# Side chains at the interface of a minibinder and a Gp6-like connector protein

The target was the Gp6-like head-tail connector protein from Actinomycetes.

Target sequence: MAIGDPYASLAELKARLSIVDTEDDDALNGALAAASRGVNQFCQRQFNKSTTASDRQFAATTSTLLLVDDFHTTTDLVIDGDPYDSGTHTLEPLGGIVDGEPGWPYWRIRGADFSGVVEVTAQWGWAEVPESITEATLMTAIEIFKMKDSPFGVQGNAEMGLIRIRENHRVSQILAPYRRRAVAVA

Starting binder: DGMTPLEAKGFTEEEQEKYAELYESGEYFKQDKVVWDLTPEEILEVIQNNPNNKAAIIEVTADQLEELLPLLKDYDVLVMQDKNGELVVVARPR

Predicted starting complex, target first:
Amino acid sequence: MAIGDPYASLAELKARLSIVDTEDDDALNGALAAASRGVNQFCQRQFNKSTTASDRQFAATTSTLLLVDDFHTTTDLVIDGDPYDSGTHTLEPLGGIVDGEPGWPYWRIRGADFSGVVEVTAQWGWAEVPESITEATLMTAIEIFKMKDSPFGVQGNAEMGLIRIRENHRVSQILAPYRRRAVAVA
Amino acid sequence: DGMTPLEAKGFTEEEQEKYAELYESGEYFKQDKVVWDLTPEEILEVIQNNPNNKAAIIEVTADQLEELLPLLKDYDVLVMQDKNGELVVVARPR
């Protein structure tokens, strides 16, 4: 998915920097894109919202568990060819609640007889970008922008955004609750 | 340089350095199977169904680590912590 929807607006970033003209808009937008891509890499998820359902494929984790990408609604949800039915599938986290906080998407589907590659049609992403994600994006974009004389064009580079996030403990702490935790098996 | 070994049952110092570098570089994401946000029991199920003797690299919270370690009694286990306090377990069959 392209980073066409950064987690903070140009206006918000300009306000933080007390910039009122448009002279640096390209560099500021580049910094927002790089920061947003860095957030995606650090958290291993995307916080964009789609209101149009689309198909994605996932390998079954077990016969009863399917791990997918974040989706924010049951509207237009189709699992393995079947329209969503709460009698046959359970969506987790239950109620979109994590550690008592509502407004989270689902990304775990409980069912039966999952095998191989499973197709899921969903409206992917989060219902709203969390304020913590917007704040982390702004903090990171400010750091990147202040490096605008860099010869690399790094404003659009996810590696630069990720490096800034990993090296800024305040930002990485803000993002930590949203970070997915990997299990990598060869 | 930021990984502190907290437990290293069955892993040599050379192996500990190898896995610290693999984790810090991000190269562990290039494994054939990467899954996300499993419970400790689901983690055990996934690694038990892996037919290879290769190590699994597992990001955990402190609470998950406490629950996971007893489930890994038949495994060589390396536990490391990064500079941000994040915990990583490397487990392979003994």
């Amino acid at each position: 998915m392209a980073i066409g929807d950064p987690y903070a607006s140009l206006a918000e970033l300009k306000a933080r920097l007390s910039i009122v003209d448009t002279e640096d808009d390209d560099a500021l937008n580049g910094a927002l894109a790089a920061a947003s891509r860095g957030v995606n890499q650090f958290c291993q998820r995307q916080f964009n919202k789609s209101t149009t359902a689309s198909d994605r494929q996932f390998a079954a984790t077990t016969s009863t568990l399917l791990l997918v990408d974040d989706f924010h609604t049951t509207t237009d949800l189709v699992i393995d060819g079947d329209p969503y039915d709460s009698g046959t599938h359970t969506l987790e986290p239950l109620g979109g609640i994590v550690d008592g906080e509502p407004g989270w998407p689902y990304w775990r589907i409980r069912g039966a007889d999952f095998s191989g590659v499973v197709e899921v049609t969903a409206q992917w992403g989060w219902a709203e970008v969390p304020e913590s994600i917007t704040e982390a994006t702004l903090m990171t974009a400010i750091e990147i922008f202040k490096m605008k004389d860099s010869p690399f064009g790094v404003q659009g580079n996810a590696e630069m955004g990720l490096i800034r996030i990993r090296e800024n403990h305040r930002v990485s702490q803000i993002l930590a609750p949203y970070r997915r935790r990997a299990v990598a098996v060869a | 340089d930021g990984m502190t070994p907290l437990e290293a049952k069955g892993f040599t110092e050379e192996e500990q350095e190898k896995y610290a570098e693999l984790y810090e570089s991000g190269e562990y994401f290039k494994q054939d199977k990467v899954v996300w946000d499993l419970t400790p029991e689901e983690i055990l199920e996934v690694i038990q169904n892996n037919p290879n003797n290769k190590a699994a690299i597992i990001e955990v919270t402190a609470d998950q680590l406490e629950e996971l370690l007893p489930l890994l009694k038949d495994y060589d286990v390396l536990v490391m912590q990064d500079k941000n306090g994040e915990l990583v377990v490397v487990a392979r069959p003994r």

All structures and effects on binding were computed, not measured.

## The binder's loop and strands along target residues 179–186

The first step was D37W/I57W. The binder's Asp37, in a loop, formed a salt bridge with target Arg180 and hydrogen bonds with Arg108 and Arg181, while its Ile57 paired backbones with target Ala184. The variant was predicted to bind far less tightly than the parent, here the starting binder. It had no reliable pose to inspect. Removing a carboxylate from among arginines was a plausible cause, but the two substitutions could not be separated.

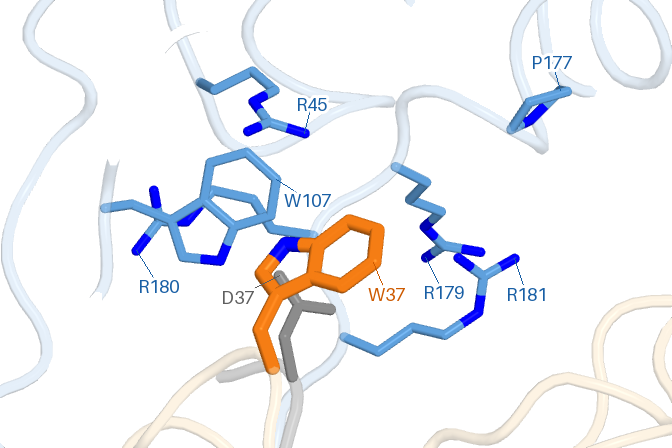
D37W near target Trp107, Arg180 and Arg181, with the old side chain gray, the new one orange and target residues blue. Here and below, any dashes link polar atoms that lie close in one sampled model; the discussion ignores those that don't recur across predictions.

Next came K33H/V60R, both in binder strands. Lys33 made a backbone hydrogen bond with target Val185, and Val60 only grazed target Arg181. The computed verdict was detrimental, and the parent stayed. His33 lost the backbone bond, and Arg60 gained no firm contact. Weaker strand pairing or added positive charge near the target's arginines may have been responsible.

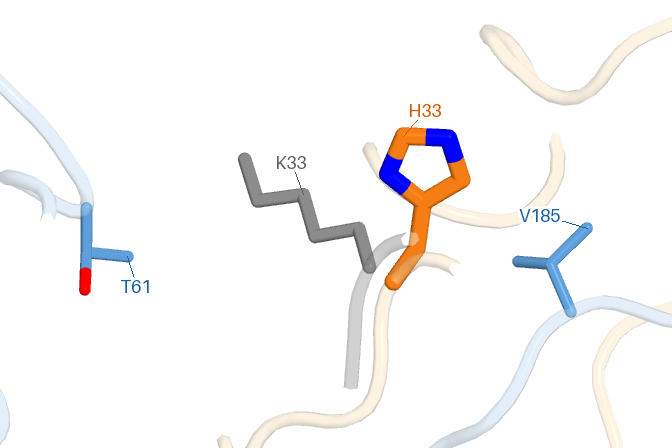
K33H beside target Thr61 and Val185.

D37F/E86I replaced two acidic binder residues: Asp37, paired with target Arg180, and the strand residue Glu86, paired with target Arg181. With these changes, predicted affinity fell steeply, and the pair was dropped. No dependable complex emerged, although giving up both charges beside such a basic stretch could have been costly.

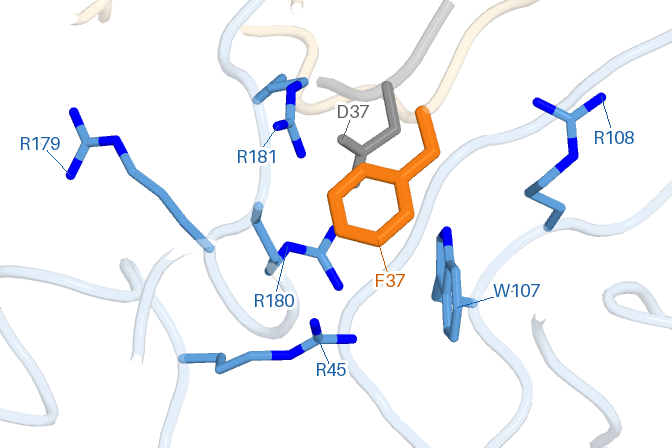
D37F among target Trp107, Arg108, Arg180 and Arg181.

A56L/K83T altered two lightly engaged binder residues, Ala56 in a strand near target Ala184 and Val185, and Lys83 in a loop near target Arg166. The substitutions reduced predicted affinity and were not kept. Leu56 rested against Val185, but the binder's Lys33 lost its backbone bond to that valine, and its Asn50 lost contact too. The larger side chain may have displaced its neighbours.

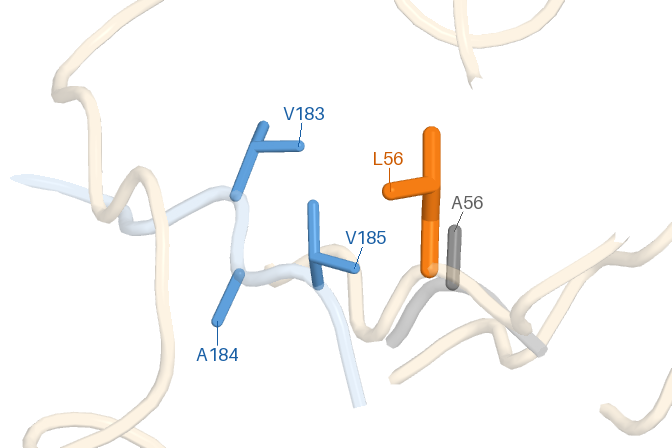
A56L next to target Val183, Ala184 and Val185.

A56R changed the same alanine, at the edge of target Ala184 and Val185, on its own. Predicted affinity went down sharply, so Ala56 remained. The variant could not be placed with confidence. Taken with the leucine variant, this suggested limited room at position 56, with a charge probably an added burden beside nonpolar residues.

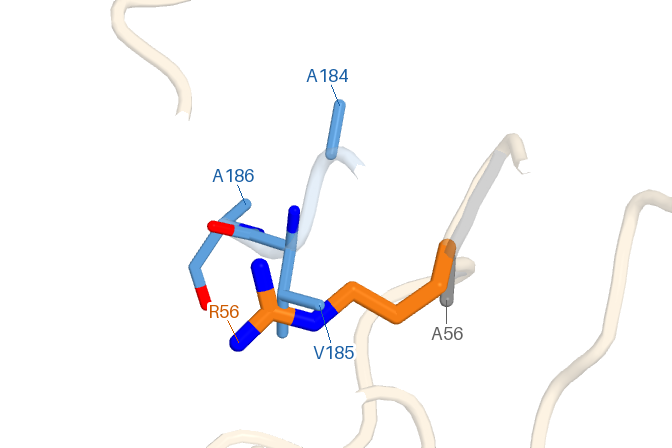
A56R laid onto the parent's pose, near target Ala184, Val185 and Ala186.

E59D shortened a binder strand residue by one methylene. Glu59 formed a salt bridge with target Arg179, lay against Arg181, and hydrogen-bonded to the Ala182 backbone through both its side chain and its main chain. The modelled complex bound far less tightly than the parent, which was retained. Of those contacts, Asp59 kept only the main-chain bond. Since the charge was unchanged, reach was the likely problem.

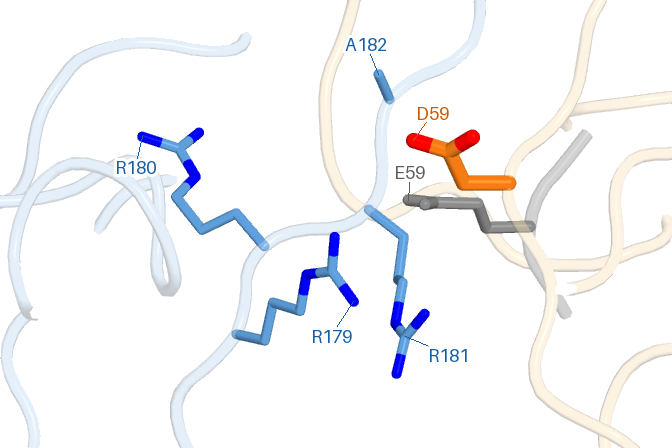
E59D with target Arg179, Arg181 and Ala182.

## The nonpolar surface around target Leu67

In D32G/V35F, the binder's loop residue Asp32 had only skimmed target Val185 and Ala186, while its strand residue Val35 touched target Val183 and paired with its backbone. The computed verdict was beneficial, and this variant became the parent. Phe35 kept the backbone bond and now lay against target Thr61, Leu67 and Val185. The ring probably covered nonpolar surface beyond valine's reach, though a more flexible Gly32 may also have contributed. A few contacts disappeared, including the salt bridge from binder Asp37 to target Arg180.

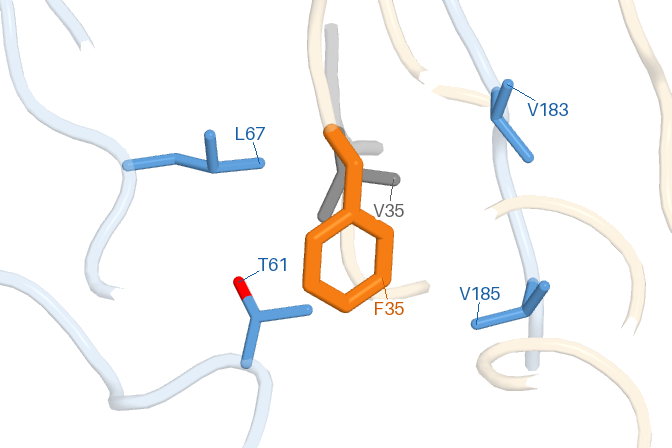
V35F with target Thr61, Leu67, Val183 and Val185.

## Around target Arg179 and Arg181

I47L/E59Y changed the binder's Ile47, a helix residue scarcely reaching target Val185, and its Glu59, the partner of target Arg179. Predicted affinity fell a long way, and neither substitution was kept. Leu47 stayed peripheral. Tyr59 retained the backbone pairing and leaned on target Arg181 and Ala182, but lacked the salt bridge and side-chain hydrogen bond. Aromatic packing apparently could not replace them.

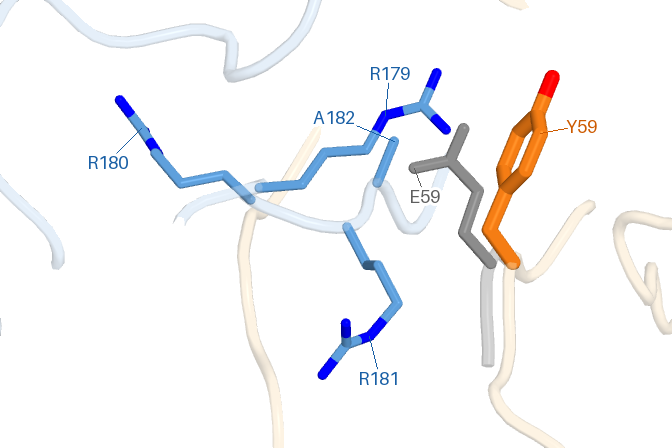
E59Y beside target Arg179, Arg181 and Ala182.

E59V alone removed the carboxylate that engaged target Arg179 and Ala182. The substitution greatly reduced predicted affinity and was discarded. No trustworthy pose resulted. Valine generally suits strands, so the loss pointed to glutamate's charge and length as the important features.

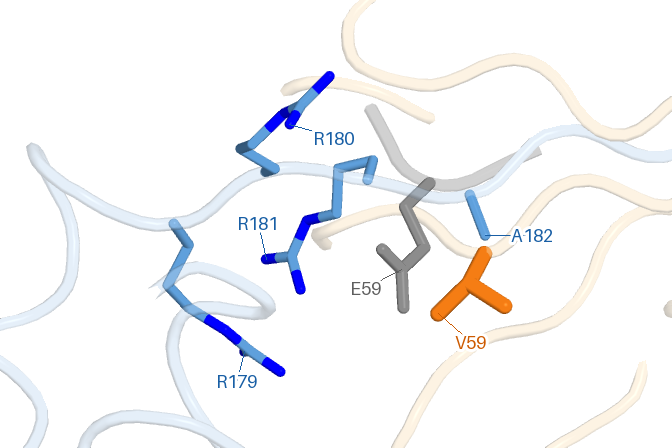
E59V near target residues Arg179 through Ala182.

F29L/E86I followed. In the current parent, the binder's loop residue Phe29 rested on target Ala182, and its Glu86 now only brushed target Arg179 and Arg181. Predicted affinity went up, and both substitutions were carried forward. Leu29 made little contact, whereas Ile86 settled against Arg179, whose long aliphatic stem can accept a nonpolar neighbour. Target Arg181 gained a salt bridge with binder Asp37 and a hydrogen bond with Gln64, and binder Asn84 bonded to the backbone of target Arg166. Either substitution could have driven the gain. Because E86I was tolerated here, D37F looked the likelier culprit in their earlier pairing, although the parents differed.

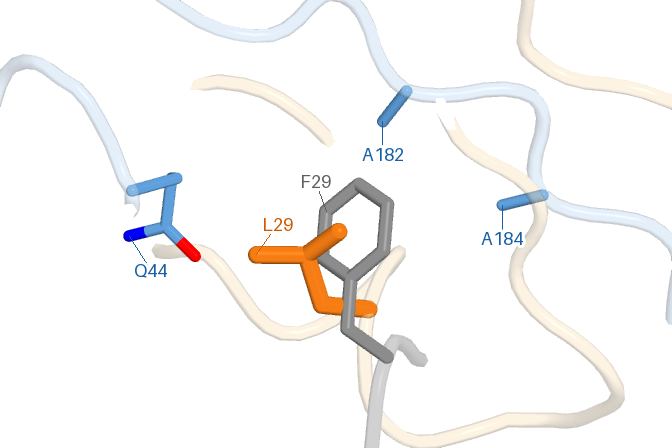
F29L with target Gln44, Ala182 and Ala184.

## The target's C-terminus

N53A changed a binder loop asparagine that had no consistent contact with the target. The variant was predicted to bind more tightly than the parent and replaced it. Ala53 nestled against target Val185 and Ala186, and the binder's Lys54 and Ala55 both gained backbone hydrogen bonds with Ala186. The small nonpolar side chain probably let the loop approach, extending the strand pairing to the end of the target chain.

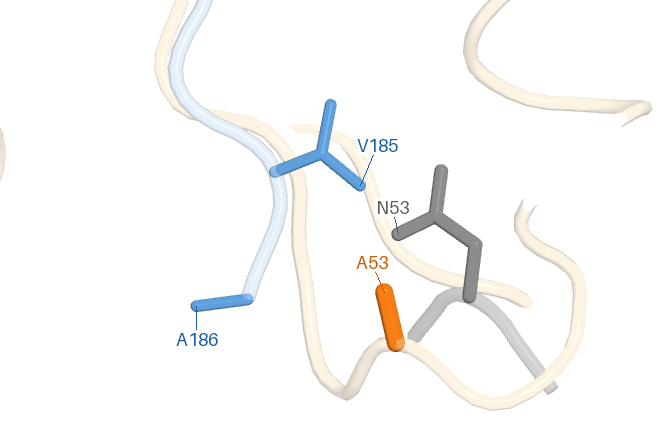
N53A beside target Val185 and Ala186.

## Polar contacts at target Arg181 and Ala182

D37W/Q64W replaced two binder residues that engaged target Arg181: Asp37 through a salt bridge and hydrogen bonds, and the helix residue Gln64 through a hydrogen bond. The computed verdict was strongly detrimental, leaving the parent in place. Trp37 kept its main-chain bonds and lay against target Trp107, Arg180 and Arg181, but neither tryptophan reproduced the polar side-chain contacts. As in the other variants with an aromatic residue at position 37, bulk seemed a poor exchange for the carboxylate, though none changed that position alone.

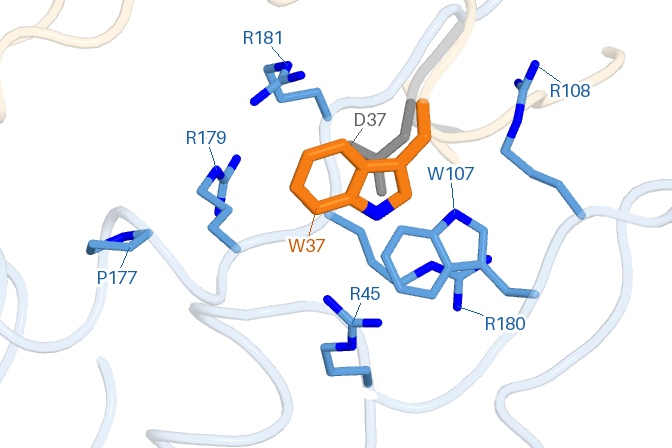
D37W among target Trp107, Arg108, Arg180 and Arg181.

I57A/E59D trimmed two residues of one binder strand. Ile57 paired backbones with target Ala184, and Glu59 held target Arg179, Arg181 and Ala182. The substitutions reduced predicted affinity and were set aside. Ala57 kept its backbone bond, and this time Asp59 kept the salt bridge and hydrogen bonds, losing only the packing against Ala182. The contacts explained little, though a shorter side chain might have made the same bonds with poorer geometry.

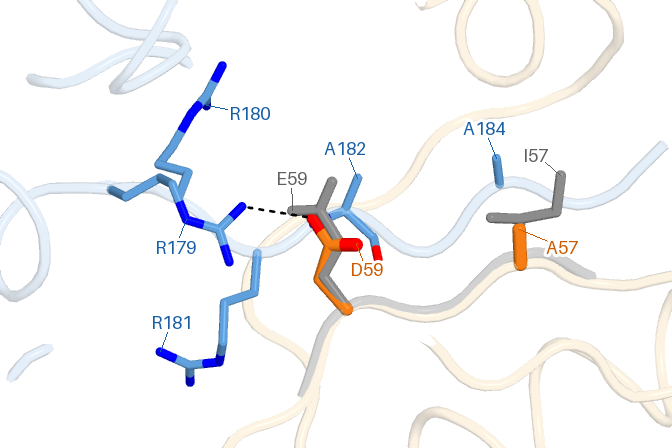
I57A/E59D with target Arg179, Arg181, Ala182 and Ala184.

## Strand pairing at target Ala186

A55V enlarged a binder strand residue whose contact was a backbone hydrogen bond with target Ala186. Predicted affinity held steady, and the parent was kept. Val55 made the same bond, and its extra methyl groups found no partner on the target.

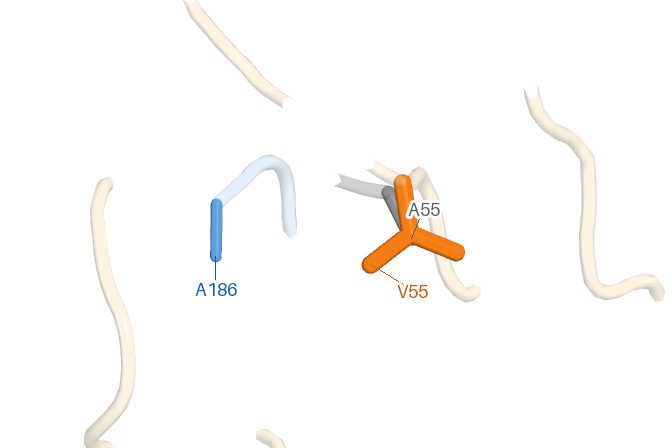
A55V next to target Ala186.

A55G instead removed the methyl group from that alanine opposite target Ala186. The substitution was roughly neutral for predicted affinity, and Ala55 stayed. Gly55 also preserved the bond, although a little contact was lost elsewhere. This position appeared to contribute mainly through its backbone.

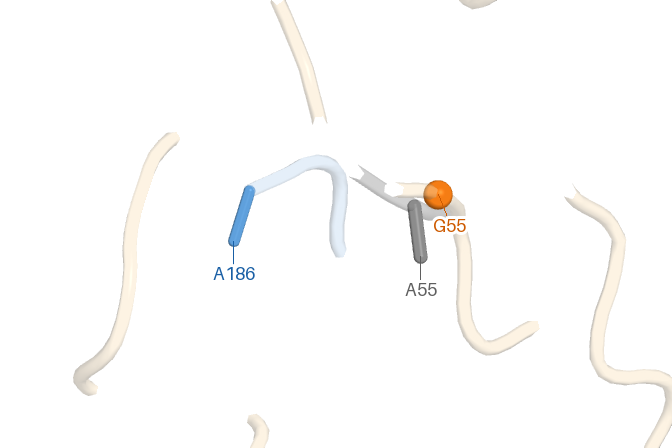
A55G next to target Ala186.

## The interface as a whole

The best design carried F29L/D32G/V35F/N53A/E86I and was predicted to bind far better than the starting binder.

Final sequence: DGMTPLEAKGFTEEEQEKYAELYESGEYLKQGKVFWDLTPEEILEVIQNNPNAKAAIIEVTADQLEELLPLLKDYDVLVMQDKNGILVVVARPR

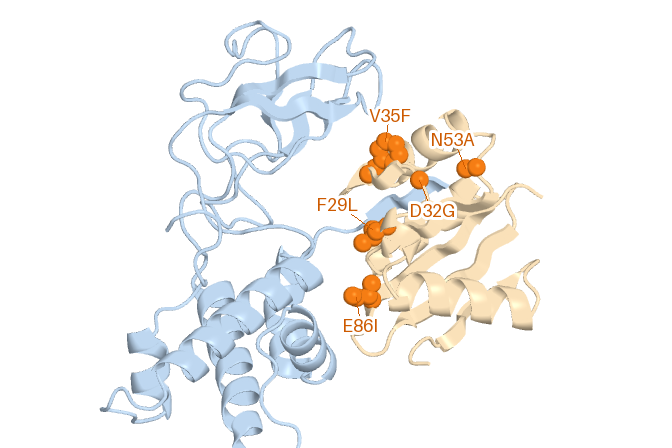
The final complex, with the target pale blue, the binder pale orange and side chains that differ from the start as orange spheres.

The predictions favored a binder that paired its backbone with target Arg181 through Ala186, using positions 33, 35 and 37 along one segment and 54, 55, 57 and 59 along another. Nonpolar packing accompanied this pairing: binder Leu38, Ile43 and Ile58 met target Val183, an aromatic ring at 35 reached target Leu67, and a small alanine at 53 fitted against the C-terminus. The binder's Trp36 spanned target Gln44 and Arg180 through Ala182, though it was never varied.

Facing the target's arginines, the favored design kept acidic side chains: glutamate at 59 for Arg179, aspartate at 37 for Arg181, and the untested Glu42 for Arg108 and Arg110. Position 86 could be nonpolar, and position 55 accepted glycine, alanine or valine. The predictions argued against shortening or neutralizing Glu59, placing a large or positively charged residue at 56 and, on the evidence of paired substitutions only, exchanging Asp37 for an aromatic ring.